# Side-chain swaps in an antibody Fv designed against ThiS

The target was the bacterial sulfur carrier protein ThiS.

Target sequence: MEIDVNGERQTMVYPLTVAELLCELAIDPKTVIVERNMKILKREDHGAQSLAEGDVLEIIQMVSGG

Starting Fv, with heavy (HC) and light (LC) chains each numbered sequentially: VH: QVQLVQSGAEVKKPGSSVKVSCKASGGSINDYIFSWVRQAPGQGLEWMGWIIPAYDITNYAQKFQGRVIITADESSNTAYMELNSLKSEDTAVYYCAKQRLSGHYPPDGDNTPALNIWGQGTMVTVSS VL: DIVLTQTPLSLPVSLGDQASISCRSSQSVVDSNGNTMLHWYLQKPGQSPKLLIYKVSNRYSGVPDRFSGSGSGTDFTLKISRVEAEDLGVYFCSQTLLFQPITFGAGTKLELK

The predicted pose of the binder on its target:
């Protein structure tokens, strides 16, 4: 199964959720905003569904403001 | 095809407040980022702030910090901008506009990282 | 804030001319994922701005191919290969780096000689 993460193709042996993918990438979910298939994904929904073939993810690091 | 329809024109006195609405249709406000941009007569575009409703995060231009409040209501699918302590220089057309987060995928239309869909604008006149 | 400096501020043309508008940013407009977040809009009198070009060079849906965008680093250009009457108005560049204030250039008025 192949997905796209931040413009780079990723091959997955089995489907992961967004939450599981963030864990595999060692990304703290509290530090990022995720867009899946051109729609912003609420943090509470990161664990709800497995990623599918051809999914497109954008993961953006939140910058701390003053 | 998201569409943004704004509330009607308002005339306000100095020192008062205005709250402009921006109702979305054709999509959920939780899918996108919404900005407020104003334009004084004969002037350029001035960004006021944005909201990411899905994360309840706002970002305000320094000039408006402390005077502007941007909110979103999922149940009515509407974003709001409230500007307090109005002055005559706040006379402007106020626009809402949507964008998505970012992308390496050029979609064939309405989902770009730019402000691609704009409301029709709301004229706010501040006069004594 | 990232300052965008447009030149010229006024560009008188004849129909059929090529037009070129410059936008220079005070610092990088590349986001953390490598996207160059520089865009171009056209605003006609009494209308909302309309997106023409996003991410430097991508034409938005419905924009004629006589419009092209280019640039690298902090220097960006919008070109119109053959100006038509419907192209008259004010052109703005803008940047949309997510966690910085969104900013606009001052505008370039494309008008008939």
């Amino acid at each position: 199964m192949e997905i796209d993460v931040n413009g780079e193709r990723q091959t997955m042996v089995y489907p992961l959720t967004v939450a599981e993918l963030l864990c595999e990438l060692a990304i703290d979910p509290k530090t990022v905003i995720v867009e899946r298939n051109m729609k912003i994904l609420k943090r509470e929904d990161h664990g709800a569904q497995s990623l599918a073939e051809g999914d497109v993810l954008e993961i953006i690091q939140m910058v701390s403001g003053g | 095809q998201v569409q943004l329809v704004q509330s009607g024109a308002e005339v306000k006195k100095p020192g008062s407040s205005v709250k402009v609405s921006c109702k979305a249709s054709g999509g959920s406000i939780n899918d996108y980022i919404f900005s407020w941009v104003r334009q004084a007569p004969g002037q350029g575009l001035e960004w006021m702030g944005w909201i990411i409703p899905a994360y309840d995060i706002t970002n305000y231009a320094q000039k408006f910090q402390g005077r502007v409040i941007i909110t979103a209501d999922e149940s009515s699918n509407t974003a709001y901008m409230e500007l307090n302590s109005l002055k005559s220089e706040d006379t402007a057309v106020y626009y809402c506009a949507k964008q998505r987060l970012s992308g390496h995928y050029p979609p064939d239309g309405d989902n770009t990282p730019a402000l691609n869909i704009w409301g029709q604008g709301t004229m706010v006149t501040v006069s004594s | 804030d990232i300052v965008l400096t447009q030149t010229p501020l006024s560009l008188p043309v004849s129909l059929g001319d090529q037009a070129s508008i410059s936008c220079r940013s005070s610092q990088s407009v590349v986001d953390s994922n490598g996207n160059t977040m520089l865009h171009w809009y056209l605003q006609k009198p009494g209308q909302s701005p309309k997106l023409l070009i996003y991410k430097v060079s991508n034409r938005y849906s419905g924009v004629p191919d006589r419009f092209s965008g280019s640039g690298s680093g902090t220097d960006f250009t919008l070109k119109i290969s053959r100006v038509e009457a419907e192209d008259l108005g004010v052109y703005f560049c803008s940047q949309t780096l997510l966690f910085q204030p969104i900013t606009f250039g001052a505008g370039t008025k494309l008008e008939l000689k």

All structures and binding effects described here were predicted by computation, and none is an experimental finding.

## HC Y55F

In the starting design, the first parent, HC Y55 of CDR-H2 lay against target I33, I40, L41, K42 and R43. It also hydrogen-bonded to target H46 and the backbone of V34 and L41. Relative to the parent, HC Y55F weakened the predicted association and was not kept.

Phenylalanine retained most of the packing but none of the hydrogen bonds, and HC D31 lost its backbone bond to target I40 while gaining a salt bridge to K39. The tyrosine hydroxyl probably helped to hold this part of the interface in register.

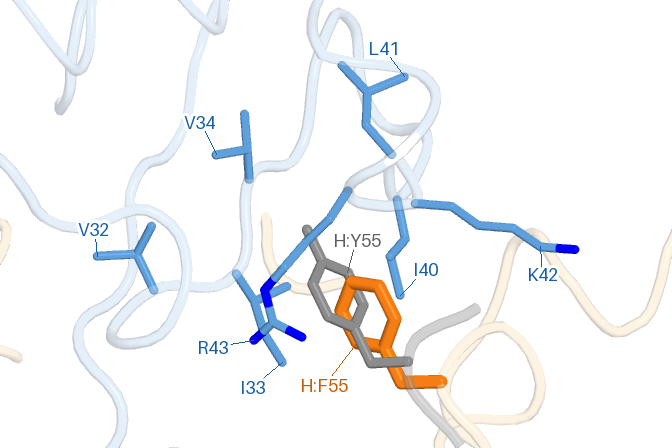
HC Y55F near target I33, V34 and I40 to R43, with the old side chain gray, the new one orange and target residues blue. These views use one predicted model apiece and draw its polar contacts as dashes; the text follows the consensus of the predictions, so the two can differ.

## HC R100K + HC S102K

In CDR-H3, HC R100 rested against target E35 and M38, and HC S102 against target E58. The mutant's predicted affinity sank far below that of the parent, which was retained.

No reliable bound arrangement emerged, so contacts could not explain the loss. Placing lysines near the target's glutamates was apparently not enough, perhaps because side-chain shape mattered as well as charge.

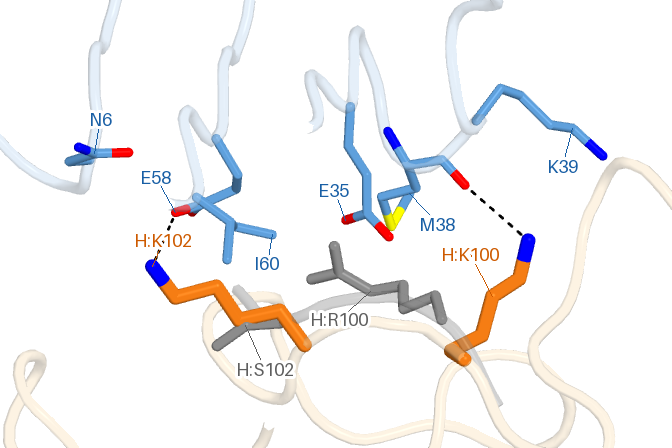
HC R100K + HC S102K, shown with target E35, M38, E58 and I60.

## HC R100P + HC P107A

These CDR-H3 swaps replaced HC R100, which contacted target E35 and M38, and HC P107, which grazed M38. The mutant was predicted to bind far worse than the parent and was discarded.

Its placement on the target was uncertain. Proline restricts the backbone, so adding one and removing another may have reshaped the loop, although loss of the arginine could also have been responsible.

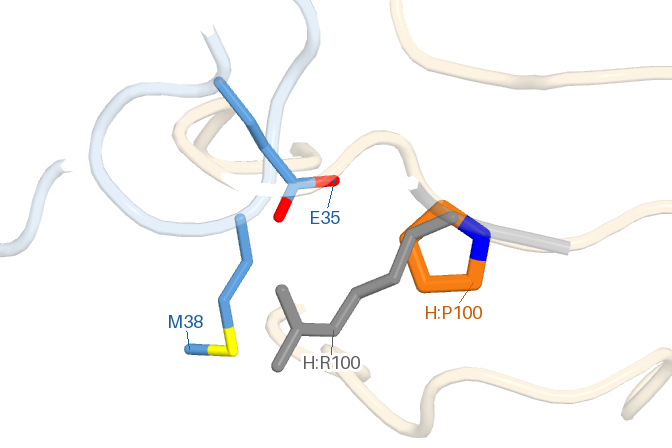
HC R100P laid onto the parent's pose, beside target E35 and M38.

## HC A54W + HC H104S

HC A54 in CDR-H2 touched target K42. HC H104 in CDR-H3 lay against target N6 and G7, hydrogen-bonding to the G7 backbone and to E58. The swaps appeared to leave computed affinity much lower, and the parent stood.

The complex could not be modelled with confidence. Tryptophan may have been too bulky beside target K42, but this mutant did not separate the two swaps.

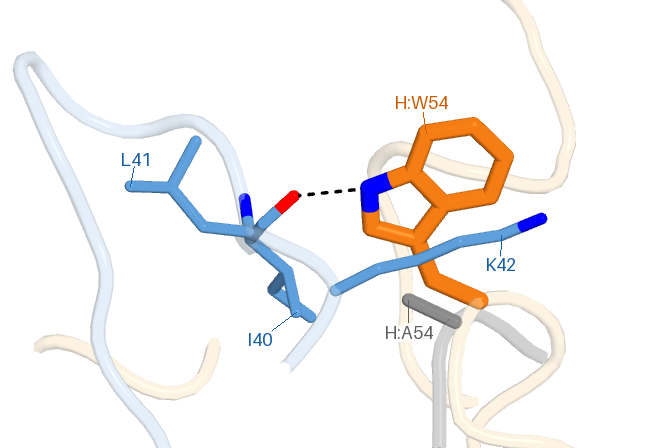
HC A54W beside target I40, L41 and K42.

## HC H104S + LC N33Y

The swap at HC H104, which contacted target N6, G7 and E58, was here paired with one in CDR-L1. LC N33 hydrogen-bonded to target N6, E58 and the I59 backbone. Relative to the parent, the pair strengthened the predicted association, and both swaps were carried forward.

HC S104 only brushed target E58, whereas LC Y33 settled against target I60 and hydrogen-bonded to the Q61 backbone. Aromatic packing with a polar anchor may have outweighed the lost bonds, although neither swap was tested alone. The serine's acceptability here also made HC A54W the likelier problem in the preceding mutant.

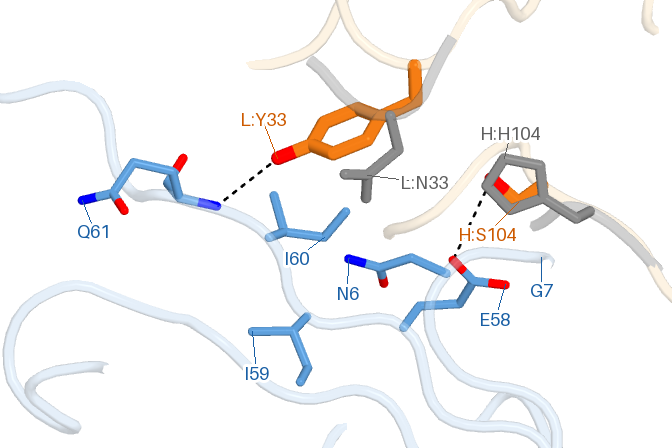
HC H104S + LC N33Y with target N6, G7 and E58 to Q61.

## HC P53N + HC I57L

In CDR-H2, HC P53 had no persistent target contact, and HC I57 skimmed target I33 and M62. The mutant's predicted affinity rose above that of the parent, which it replaced.

HC N53 likewise made no lasting contact, while HC L57 sat against target I33. Leucine's different branching may have suited this hydrophobic spot, or removing the proline may have let the loop settle.

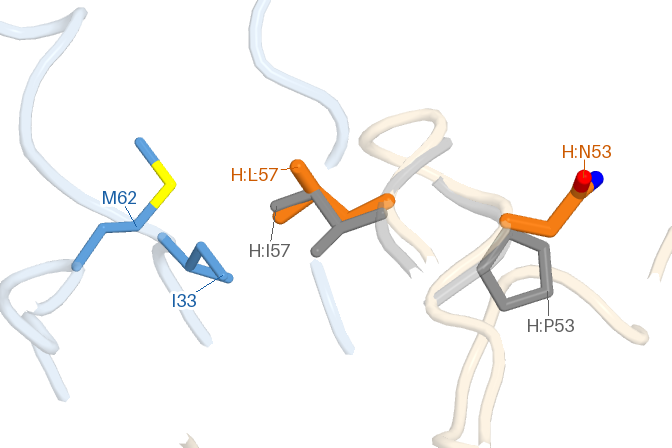
HC P53N + HC I57L, shown with target I33 and M62.

## HC N30Y + HC A54Y

HC N30 in CDR-H1 and HC A54 in CDR-H2 both leaned on target K42. Relative to the parent, the double tyrosine mutant was expected to bind far worse, and it was dropped.

HC Y54 contacted target I40 and K42, but HC Y30 only grazed I40. The salt bridge from framework HC E74 to target K42 disappeared, as did the HC Y55 bond to target H46 and the HC L57 contact with target I33. The added rings probably crowded the lysine's surroundings.

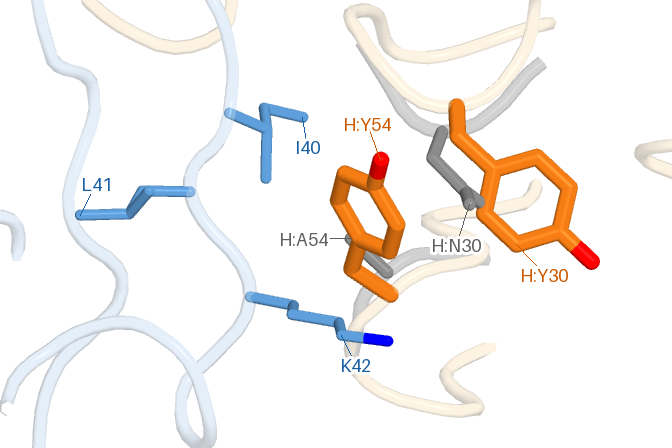
HC N30Y + HC A54Y around target I40, L41 and K42.

## HC D31R + HC I52T

HC D31 in CDR-H1 touched target K39 and paired backbone to backbone with I40. HC I52 in CDR-H2 lightly contacted target I33 and I40. These swaps seemed to leave predicted affinity much lower, and neither was kept.

No dependable pose was obtained. Repulsion between the new arginine and target K39 was a plausible cause, but the threonine could not be excluded.

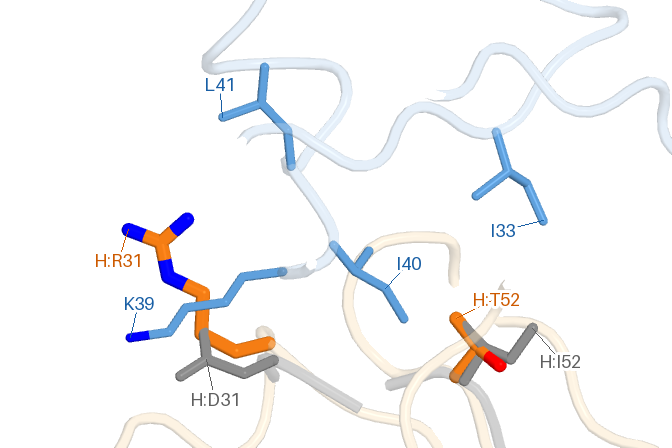
HC D31R + HC I52T with target I33, K39, I40 and L41.

## HC Y55N + LC Y33T

HC Y55 spanned target I33, V34, I40 to R43 and H46, while LC Y33 engaged target I60 and Q61. Replacing both greatly weakened the modelled association, so the parent remained.

HC N55 kept only a hydrogen bond to the target L41 backbone. LC T33 touched target N6 and I60, and LC S32 took over the bond to the Q61 backbone. Small polar residues apparently could not replace the broad surfaces of the rings, though each site's share was unresolved.

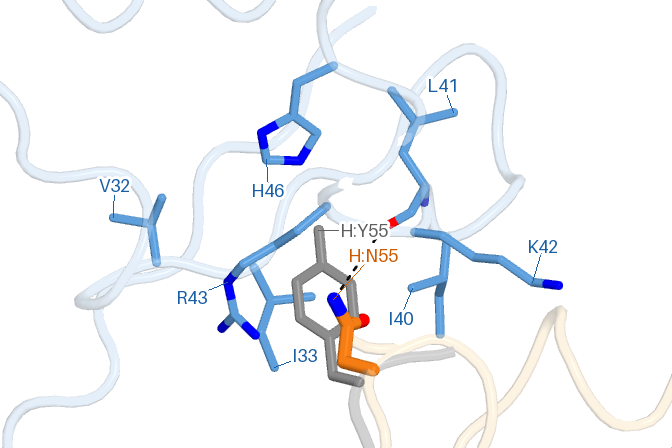
HC Y55N among target I33, I40 to R43 and H46.

## HC Y55L + LC F99V

HC Y55 supplied packing and hydrogen bonds around target L41, and LC F99 in CDR-L3 covered target I33, M62 and V63. The mutant's computed affinity fell far below the parent's, and it was set aside.

HC L55 reached only target I33 and I40, and LC V99 kept target M62 and V63 but lost I33. The backbone bond between HC D31 and target I40 also went. Hydrophobic character alone seemed insufficient, even with new polar contacts to target M38 and K39 elsewhere.

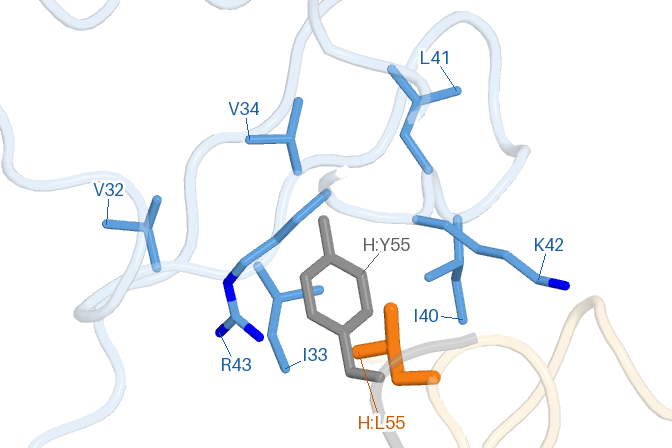
HC Y55L near target I33, V34 and I40 to R43.

## HC I52N

HC I52 made only glancing contact with target I33 and I40. Relative to the parent, HC I52N was predicted to bind worse and was not adopted.

Asparagine made the same light contacts. Elsewhere, HC S102 traded a hydrogen bond to target E58 for one to E35, and some packing was gained. These shifts did not clearly explain the result, but a polar amide may have been poorly accommodated beside the target's isoleucines.

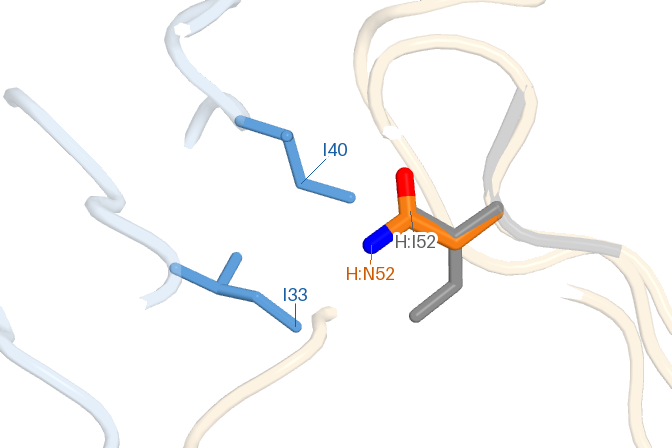
HC I52N beside target I33 and I40.

## HC Y55M + HC L101T

HC Y55 bridged target I33 and the I40 to R43 stretch. HC L101 in CDR-H3 nestled among target I33, E35, I40 and I60, with its backbone bonded to E35. The pair appeared to leave modelled affinity lower, and the parent was retained.

HC M55 touched only target I33. HC T101 added a hydrogen bond to target E35 but lost I33 and I60. The extra polar contact probably could not offset the packing and tyrosine bonds that were given up.

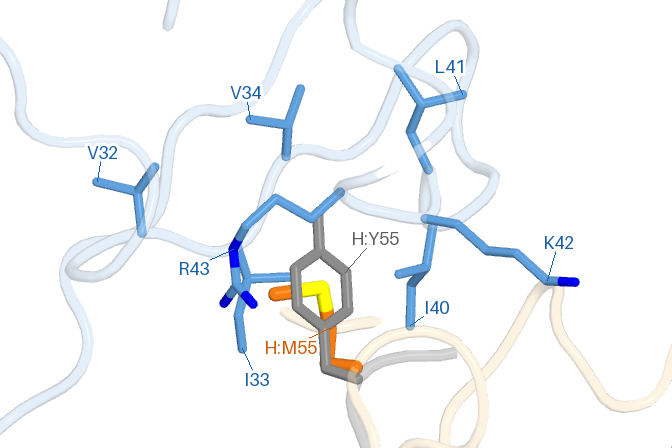
HC Y55M with target I33, V34 and I40 to R43.

## HC N30G + HC A54V

HC N30 and HC A54 flanked target K42. Relative to the parent, these swaps sharply weakened the predicted association and were discarded.

HC V54 still contacted the lysine, but HC G30 merely brushed target I40, and the HC E74 salt bridge to target K42 was again lost. Every mutant that enlarged HC A54 had fared badly, which suggested limited room, although each carried a second swap.

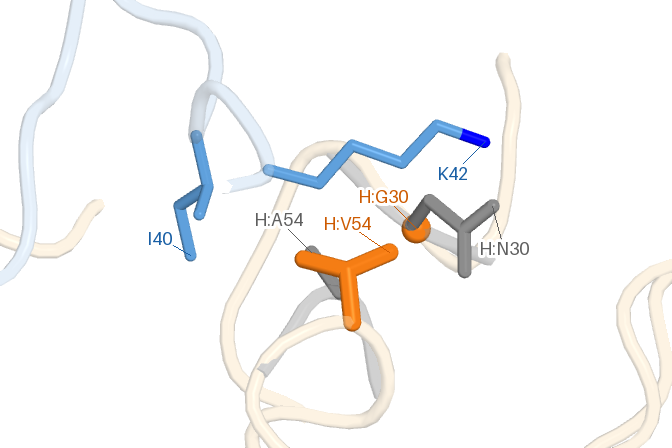
HC N30G + HC A54V beside target I40 and K42.

## HC Y105V

HC Y105 in CDR-H3 lay against target V56 and E58 in the parent. The mutant's predicted affinity rose above the parent's, and the swap was carried forward.

HC V105 had no sustained contact with the target, while HC P107 now rested on target M38. The benefit was therefore probably indirect, with the smaller residue perhaps allowing the loop to sit more favorably.

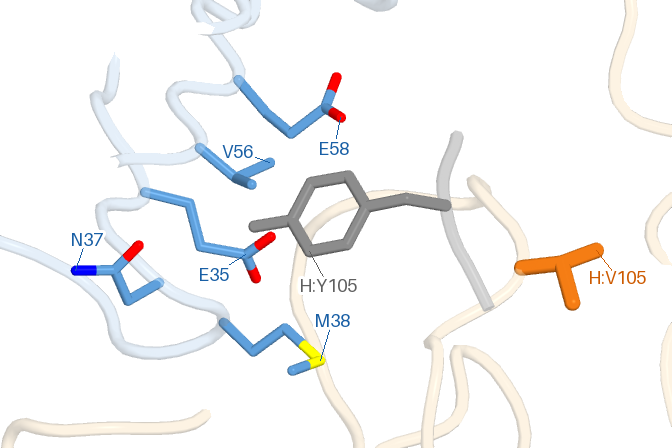
HC Y105V, shown with target E35, M38, V56 and E58.

## HC L101N + HC S102N

HC L101 contacted target I33, E35, I40 and I60, HC S102 touched target E58, and both backbones hydrogen-bonded to E35. The mutant was predicted to bind far worse than the parent and was not kept.

HC N101 retained its backbone bond but packed only against target I60. HC N102 bonded to target E58 instead of E35, and HC R100 and HC P107 lost packing against target E35 and M38, respectively. Placing an amide in the isoleucine patch and unsettling the loop could both have contributed.

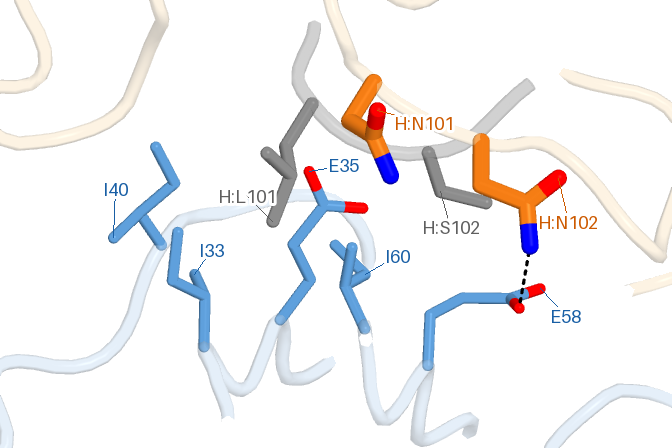
HC L101N + HC S102N among target I33, E35, I40, E58 and I60.

## HC Y55V + HC S102H

HC Y55 still held its network around target I33, L41 and H46, and HC S102 engaged target E35 and E58. The swaps seemed to leave computed affinity lower, and the parent stood.

HC V55 reached only target I33, and HC H102 just skimmed target E35, E58 and I60. Both HC N30 and HC A54 lost their packing against target K42. Valine was probably too short to stand in for tyrosine, although histidine may have added to the loss.

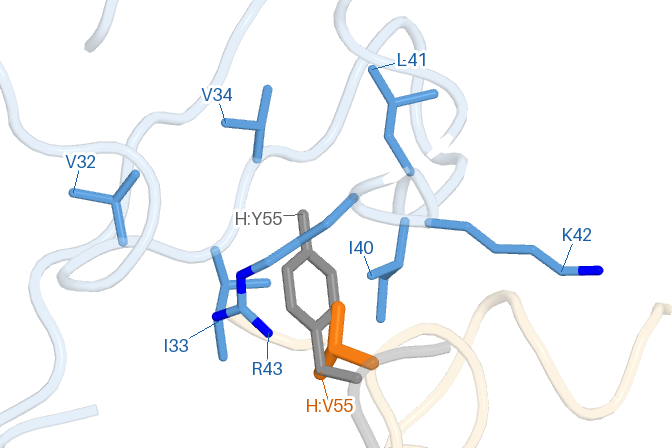
HC Y55V near target I33, V34 and I40 to R43.

## The design carrying HC P53N + HC I57L + HC H104S + HC Y105V + LC N33Y

The best design combined these five swaps. It was predicted to bind far better than the starting Fv, and its interface was modelled with confidence.

Final sequence: VH: QVQLVQSGAEVKKPGSSVKVSCKASGGSINDYIFSWVRQAPGQGLEWMGWIINAYDLTNYAQKFQGRVIITADESSNTAYMELNSLKSEDTAVYYCAKQRLSGSVPPDGDNTPALNIWGQGTMVTVSS VL: DIVLTQTPLSLPVSLGDQASISCRSSQSVVDSYGNTMLHWYLQKPGQSPKLLIYKVSNRYSGVPDRFSGSGSGTDFTLKISRVEAEDLGVYFCSQTLLFQPITFGAGTKLELK

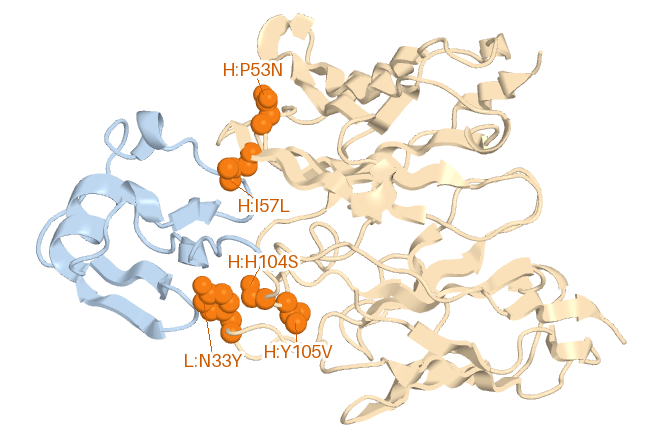
The whole final complex, with the target pale blue, the binder pale orange and side chains that differ from the start as orange spheres.

The predictions favored an interface built around HC Y55 and HC L101. At HC 55 they preferred tyrosine, which combined broad packing with hydrogen bonds to target V34, L41 and H46. At HC 101 they preferred a hydrophobic side chain reaching target I33, I40 and I60, flanked by HC R100 and a small HC S102 engaging target E35. Aromatic LC Y33 and LC F99 extended coverage along target I60 to V63. Around target K39 to K42, the favored arrangement kept polar HC N30, acidic HC D31, small HC A54 and the HC E74 salt bridge. At HC 105, valine was preferred to tyrosine despite touching the target less.

The predictions disfavored removing the HC Y55 hydroxyl and making HC I52 polar. On the less direct evidence of paired swaps, they also disfavored bulk at HC 54 or HC 102, polar residues at HC 101, positive charge at HC 31 and replacement of HC R100.